# Mutating a minibinder against ribonuclease VapC

The binder covers a patch of the bacterial ribonuclease VapC where helices present hydrophobic side chains among charged ones, beside a loop rich in proline and aspartate.

Target sequence: MITAVDSSVLLDVFLPDPDHGPASAAALRRCLAEGSLIACDVVWAEVAPRFPSEDLVRRAMGELGVAFVAQDEETALLAGSAWRAYRRAGGRRERLVPGFLVGAHARLRADRLLTRDRGFYRRWFRGLRLVEPTP

The starting binder, a helical protein of 68 residues: MKTDKEVFLAMVKLNIRIMFEGKDFMKTDEYKEAIRRFREAAENGDYDGIEELLEIIKELLEKYKKSQ

Co-folded model of the target and the binder:
Amino acid sequence: MITAVDSSVLLDVFLPDPDHGPASAAALRRCLAEGSLIACDVVWAEVAPRFPSEDLVRRAMGELGVAFVAQDEETALLAGSAWRAYRRAGGRRERLVPGFLVGAHARLRADRLLTRDRGFYRRWFRGLRLVEPTP
Amino acid sequence: MKTDKEVFLAMVKLNIRIMFEGKDFMKTDEYKEAIRRFREAAENGDYDGIEELLEIIKELLEKYKKSQ
Repeated sequence: MITAVDSSVLLDVFLPDPDHGPASAAALRRCLAEGSLIACDVVWAEVAPRFPSEDLVRRAMGELGVAFVAQDEETALLAGSAWRAYRRAGGRRERLVPGFLVGAHARLRADRLLTRDRGFYRRWFRGLRLVEPTP
Repeated sequence: MKTDKEVFLAMVKLNIRIMFEGKDFMKTDEYKEAIRRFREAAENGDYDGIEELLEIIKELLEKYKKSQ
């Protein structure tokens, strides 16, 4: 089973976050026991600035077992479609929110998405299976 | 004598180790307080403080394991 993971869950264990860390760690352990972890270029870009160097983010991702899997044309177009639905529903943001790229990538390149932001992904990516850290 | 990068990487490796070896340890008040101190030291660029906390967290983990 392939699990895509978002940046907030990764940062919960990398920083680490004393409040969210235990639940996120438990979710990551379970997802790793059931298969592999992937993260898209947006997630890597959001995580990387929290590290003092690029080498350290590569090492951290390697230690946890998170593979880099890039966006492609299909994931980009699906993200655009979800963005259009957001604007039609009254969304006022003038620029594409990165979560649309993360959700589209997970929908097409993984079996599920591990995230703390269940509401956003349920709203805009119907059919995307979600895993949520639980206390 | 460790560099800032080496200290940071050592803490990342320890946190991942704790994630797999010390899951109930992560819920203890001692761990959570040490992590709050670590994050404060990191925000302030206090790598000497981070190195000290690395050793404190290792000791807390060993005590936790012995109490199992």

Nothing here is measured: every structure and every effect on binding is a computed prediction. Each trial mutates the working design, the best binder so far, and only mutations that together improve on it are carried forward.

## Leucine 9 to methionine, lysine 23 to glutamate

What's the verdict on these mutations in the binder's first and second helices?

Favorable: stronger predicted binding, so both are kept. Met9 retains leucine's contacts with target Leu56 and Arg59 and also reaches Ala60. Glu23 only grazes target Arg29, but it removes a positive charge from beside that arginine. Better packing, less repulsion or both could account for the gain.

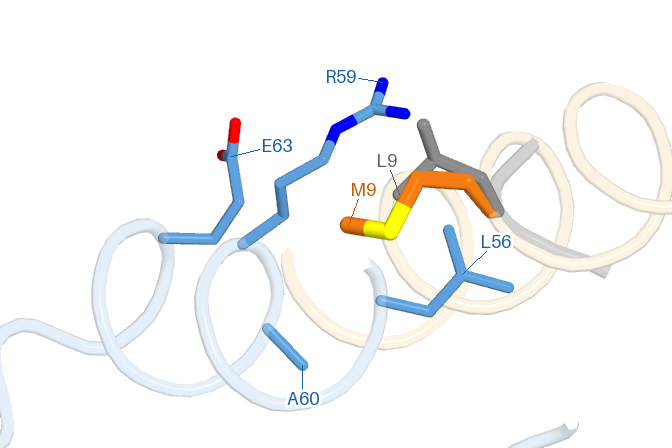
Leucine 9 to methionine, with the old side chain gray, the new one orange, and target Leu56, Arg59, Ala60 and Glu63 blue. The close-ups each come from a single predicted structure, whose polar contacts are dashed; the text follows the consensus of the predictions, so the two can differ.

## Lysine 27 to arginine, arginine 36 to serine, arginine 39 to glutamate

How does binding shift, if at all, with these mutations in the second and third helices?

It shifts downward in the prediction. Binder Arg39 rests against target Leu15, whereas Glu39 meets Pro18 and lies near Asp17, which may repel it. Binder Arg27 and Ser36 make only glancing contacts.

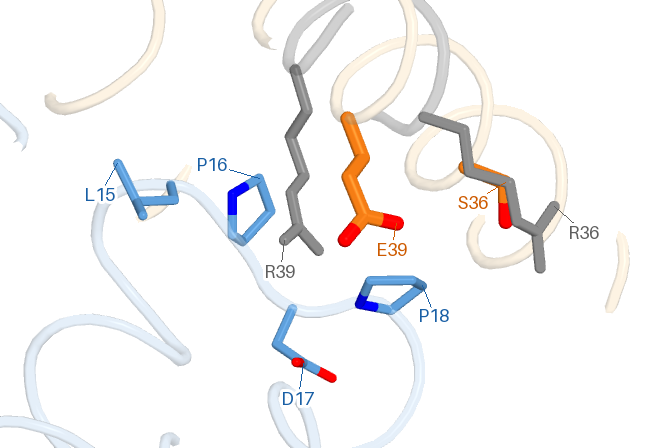
Arginine 39 to glutamate and arginine 36 to serine, beside target Leu15 through Pro18.

## Methionine 19 to valine

If valine at this first-helix position were the only difference, would binding remain the same?

No, it is predicted to decrease. Like methionine, valine touches target Val13 and Ala25, but elsewhere binder Phe8, Lys13 and Phe20 lose contact with target Leu56, Glu63 and Arg29, respectively. The short, branched side chain may alter how the helix sits.

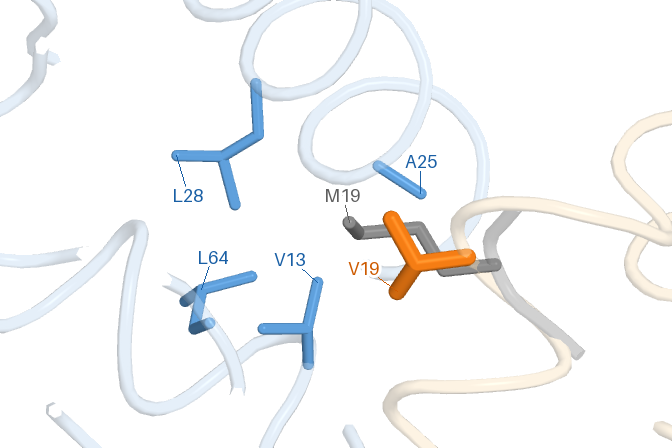
Methionine 19 to valine, among target Val13, Ala25, Leu28 and Leu64.

## Valine 12 to glutamate, asparagine 15 to aspartate

Does this pair in the first helix damage the interface?

Yes, predicted binding suffers severely. Beforehand, binder Val12 lightly touches target Phe14, Phe51 and Ala60, and binder Asn15 lies against target Pro16. Afterward the binder cannot be placed reliably. Burying negative charge against a nonpolar surface is a plausible cause, though neither mutation is tested alone.

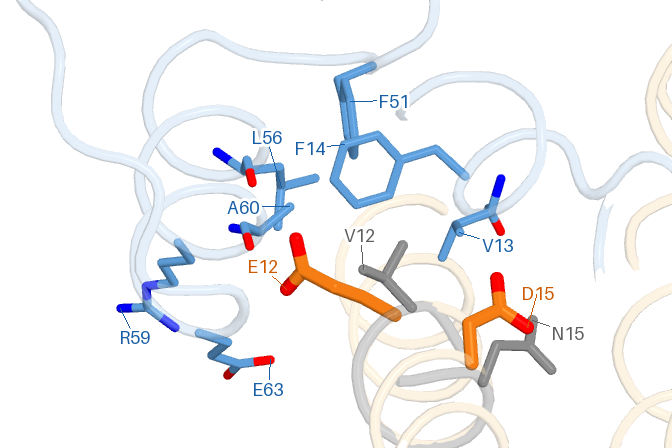
Valine 12 to glutamate and asparagine 15 to aspartate, with target Val13, Phe14, Phe51 and Ala60.

## Methionine 26 to glutamine

Does glutamine here in the second helix improve complementarity?

Yes, modelled binding improves, and Gln26 joins the working design. Both side chains lie against target Pro22, so the contacts do not explain the gain.

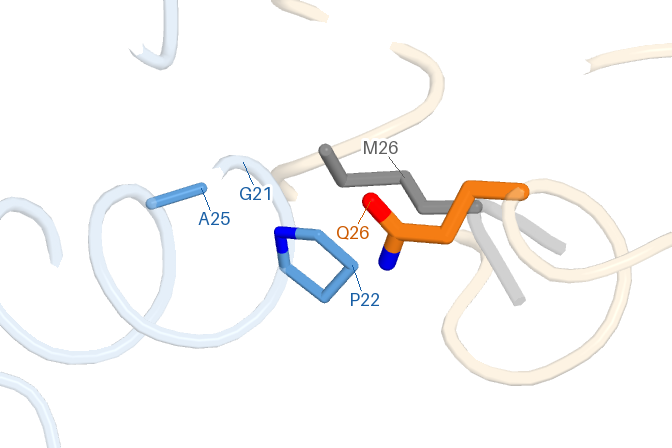
Methionine 26 to glutamine, beside target Gly21, Pro22 and Ala25.

## Phenylalanine 20 to lysine, arginine 39 to asparagine

What's the verdict on this pair in the first and third helices?

Unfavorable: weaker predicted binding. Binder Phe20 nestles among target Ala25, Leu28, Arg29, Leu32 and Leu64, and lysine trades that for a hydrogen bond to the backbone of Glu63. Binder Asn39 gives up arginine's contact with target Leu15. Lost hydrophobic packing may be the cost.

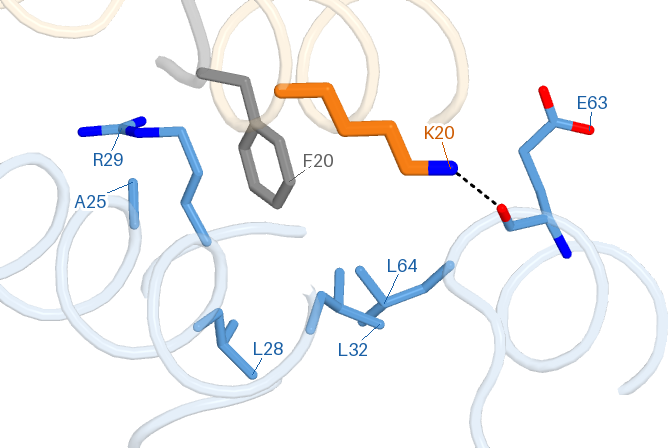
Phenylalanine 20 to lysine, with target Leu28, Arg29, Leu32, Glu63 and Leu64.

## Asparagine 15 to serine, arginine 39 to asparagine

Can you tell me how binding shifts with these two smaller side chains?

It is computed to shift downward. Ser15 leaves target Pro16 to hydrogen-bond with the Val13 backbone, and Asn39 leaves target Leu15 to bond with the Pro16 backbone. Binder Lys13 loses its salt bridge to target Glu63, so the new bonds may not repay what is lost.

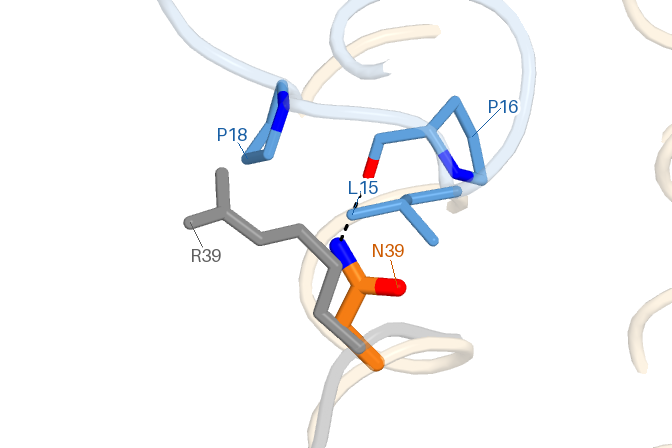
Arginine 39 to asparagine near target Leu15, Pro16 and Pro18, with the old binder laid onto the new pose.

## Methionine 9 to glutamate, phenylalanine 20 to leucine, glutamine 26 to lysine

With only these changes to the first two helices, would binding remain the same?

No, it is expected to decrease. Glu9 gains a salt bridge to target Arg59 but loses Ala60. Of phenylalanine's partners, Leu20 retains only target Leu64, while Lys26 stays against target Pro22. Reduced packing may outweigh the new charge pair.

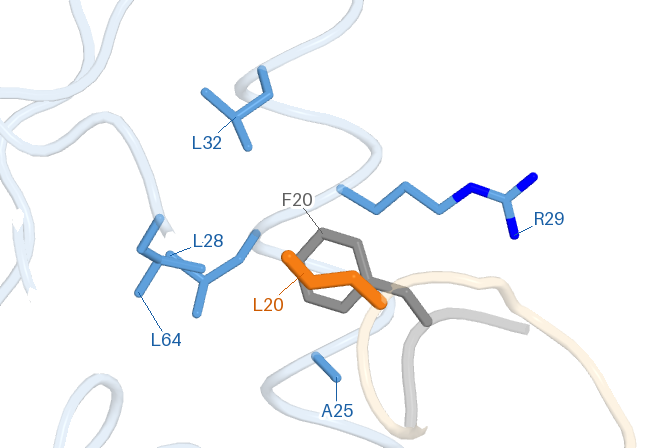
Phenylalanine 20 to leucine, among target Ala25, Leu28, Arg29, Leu32 and Leu64.

## Isoleucine 35 to alanine, phenylalanine 38 to methionine, glutamate 40 to lysine

Do these third-helix mutations damage the interface?

No, they likely benefit predicted binding, and all three are kept. Ala35 and Met38 still touch target Pro16 but release Pro18 and Leu15, respectively; position 40 has no lasting contact either way. Binder Val12 now settles against target Phe14 and Phe51. Less bulk over the loop may let the first helix seat better, but no single mutation can be credited.

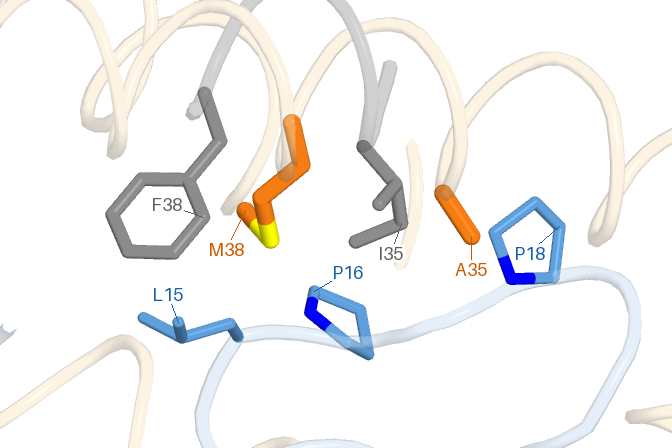
Isoleucine 35 to alanine and phenylalanine 38 to methionine, beside target Leu15, Pro16 and Pro18.

## Asparagine 15 to serine

Does this first-helix mutation alone improve complementarity?

No, predicted binding is essentially unchanged. Binder Asn15 now hydrogen-bonds to the backbone of target Val13 and Phe14. Serine keeps the Val13 bond and nestles against that residue, which apparently suffices.

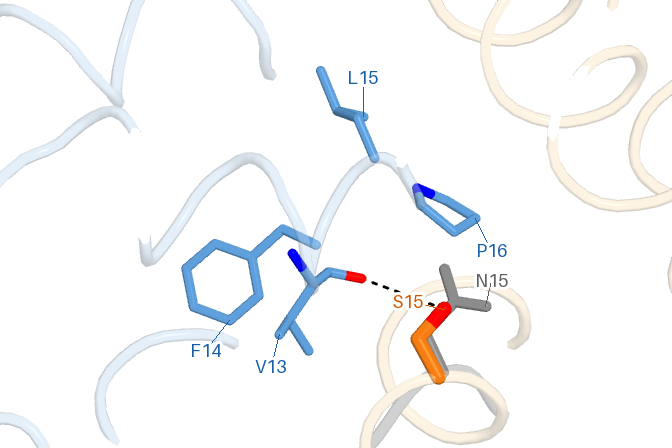
Asparagine 15 to serine, beside target Val13 through Pro16.

## Phenylalanine 20 to lysine, arginine 39 to asparagine, aspartate 48 to glutamate

What's the verdict when this earlier pair returns with a fourth-helix mutation?

Indifferent: no real change in predicted binding. In this working design Phe20 leans only on target Arg29, so lysine may have less to forfeit than before. Asn39 bonds to the backbone of target Pro16, and position 48 makes no lasting contact.

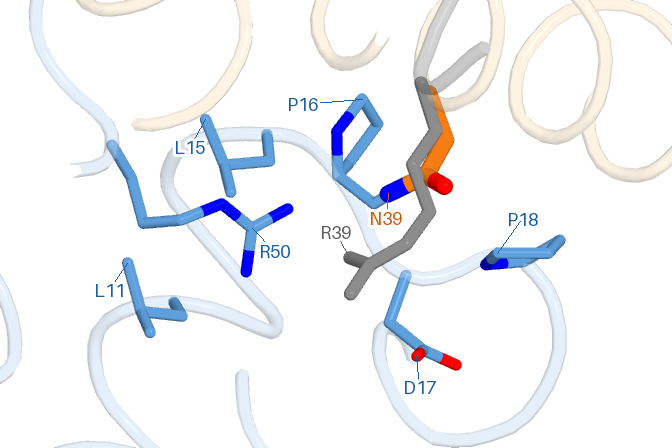
Arginine 39 to asparagine, with target Leu15, Pro16, Pro18 and Arg50.

## Arginine 39 to asparagine, isoleucine 56 to leucine

How does binding shift with this pair in the third and fourth helices?

It hardly shifts in the prediction. Asn39 gives up target Leu15 and Asp17 but bonds to the Pro16 backbone and removes a positive charge near Arg50, perhaps an even trade. Binder position 56 does not engage the target with either side chain.

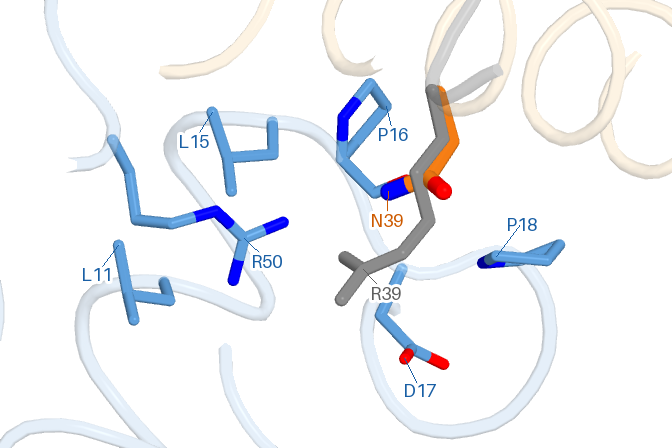
Arginine 39 to asparagine, near target Leu15, Pro16, Asp17 and Arg50.

## Methionine 19 to tyrosine, glutamate 23 to glutamine

If these first- and second-helix mutations were the only differences, would binding remain the same?

No, modelled binding would decrease. Tyr19 abandons methionine's contacts with target Leu28, Arg29 and Leu64 and reaches Pro16, Gly21 and Pro22. Neutral Gln23 loses the salt bridge that glutamate now makes with target Arg29. Either loss could be responsible.

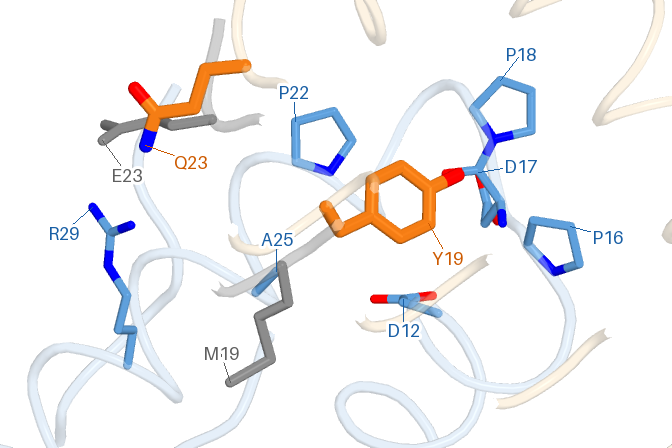
Methionine 19 to tyrosine and glutamate 23 to glutamine, with target Pro16, Asp17, Pro22, Ala25 and Arg29.

## Lysine 13 to arginine, glutamine 26 to glutamate

Does this pair in the first two helices damage the interface?

Yes, predicted binding likely suffers. Both positions keep their packing partners, and Arg13 and Glu26 add salt bridges to target Glu63 and Arg29, respectively. The contacts give no clear explanation, although binder Asn15 loses its bond to target Val13 and binder Phe20 slips off target Arg29.

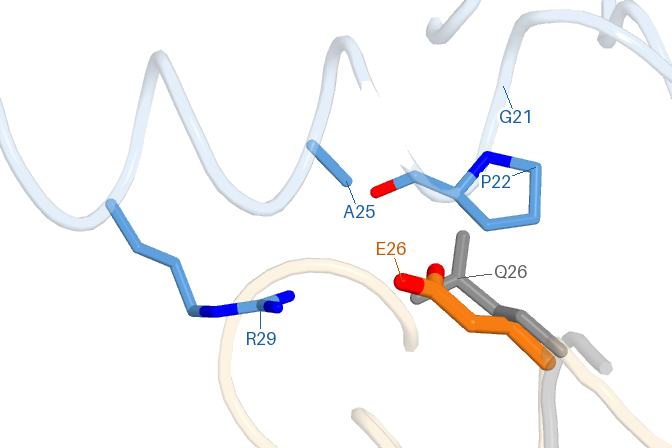
Glutamine 26 to glutamate, beside target Pro22, Ala25 and Arg29.

## Arginine 39 to asparagine

Does this third-helix mutation improve complementarity by itself?

No, computed binding stays about level. Asn39 again bonds to the backbone of target Pro16 and lets go of Leu15, while binder Glu43 loses its salt bridge to target Arg50. Gains and losses seem to cancel.

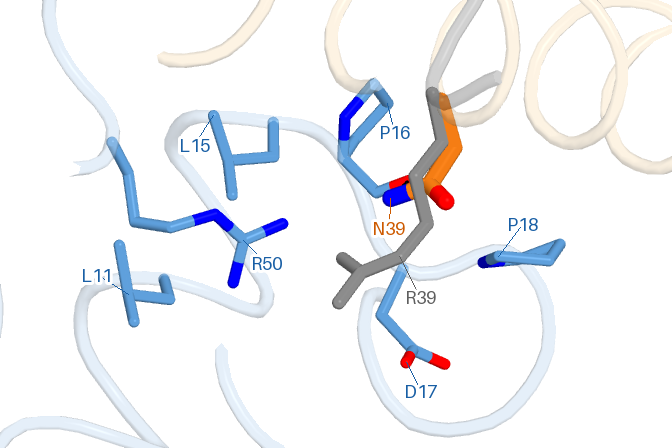
Arginine 39 to asparagine, with target Leu15 through Pro18 and Arg50.

## Aspartate 4 to leucine, glutamine 26 to alanine

What's the verdict on these nonpolar replacements in the first two helices?

Unfavorable: weaker binding is predicted. Leu4 reaches target Pro52, a contact aspartate lacks, but Ala26 only brushes target Pro22, where glutamine rests firmly. Alanine may be too short, though the pair's effects cannot be separated.

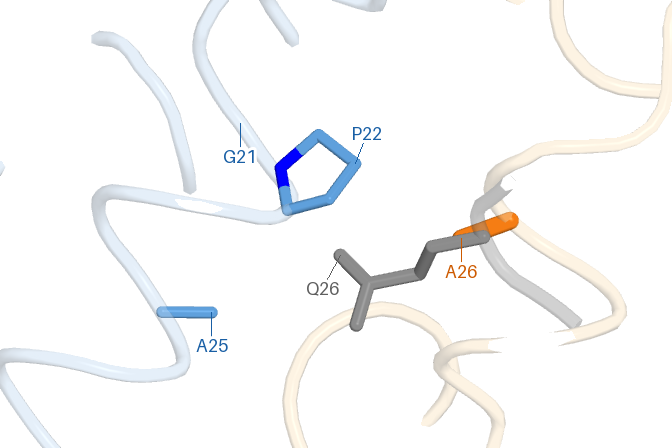
Glutamine 26 to alanine, beside target Gly21, Pro22 and Ala25.

## Valine 12 to isoleucine, alanine 42 to serine

How does binding shift, if at all, with these first- and third-helix mutations?

No real shift is predicted. Ile12 meets target Phe14, Phe51 and Ala60 just as valine does, suggesting room for an extra carbon. Where alanine skims target Leu15, Ser42 hydrogen-bonds to its backbone, without evident benefit.

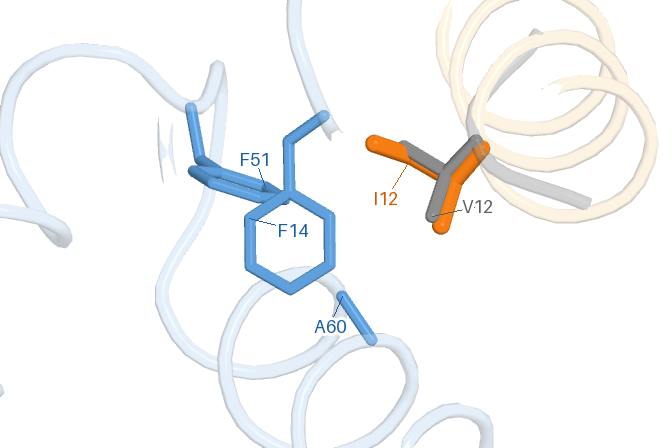
Valine 12 to isoleucine, among target Phe14, Phe51 and Ala60.

## The resulting design

The best design overall emerges from the ninth trial and is predicted to bind far better than the start, with a confidently modelled interface. It carries leucine 9 to methionine, lysine 23 to glutamate, methionine 26 to glutamine, isoleucine 35 to alanine, phenylalanine 38 to methionine and glutamate 40 to lysine.

Its sequence: MKTDKEVFMAMVKLNIRIMFEGEDFQKTDEYKEAARRMRKAAENGDYDGIEELLEIIKELLEKYKKSQ

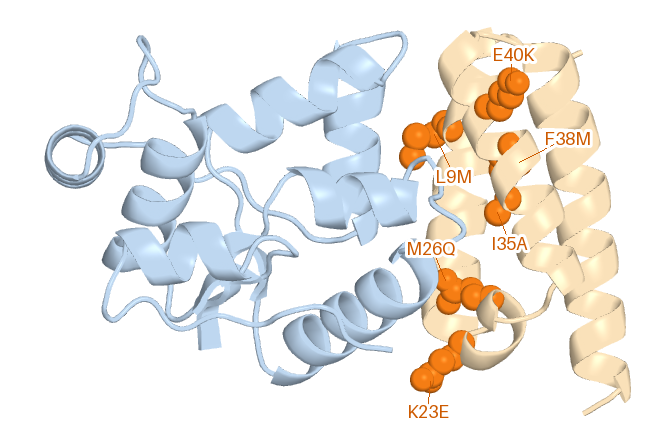
The final complex, with the target pale blue, the binder pale orange and side chains that differ from the start as orange spheres.

## What does this target want from a binder?

The predictions favor a largely hydrophobic face on the first helix. Binder Phe8, Met9 and Val12 cover the patch around target Phe14, Phe51 and Leu56, with isoleucine also tolerated at 12. Binder Ile16 meets target Leu64, and flexible Met19 spans target Val13, Ala25 and Leu28. Binder position 15 suits a neutral hydrogen-bonding side chain, asparagine or serine.

Around that face, they favor glutamine at 26 against target Pro22. As parts of combined changes, they also favor glutamate at 23 beside target Arg29 and smaller side chains at 35 and 38 over target Pro16. Position 39 accepts arginine or asparagine in the final design.

The predictions argue against acids at 12 and 15 together, valine at 19, and replacing Phe20 where it packs broadly. Tyrosine at 19 and glutamate at 39 are suspect, though tried only alongside other mutations. An added salt bridge or hydrogen bond is no guarantee of stronger predicted binding, so weigh it against what the rest of the interface loses.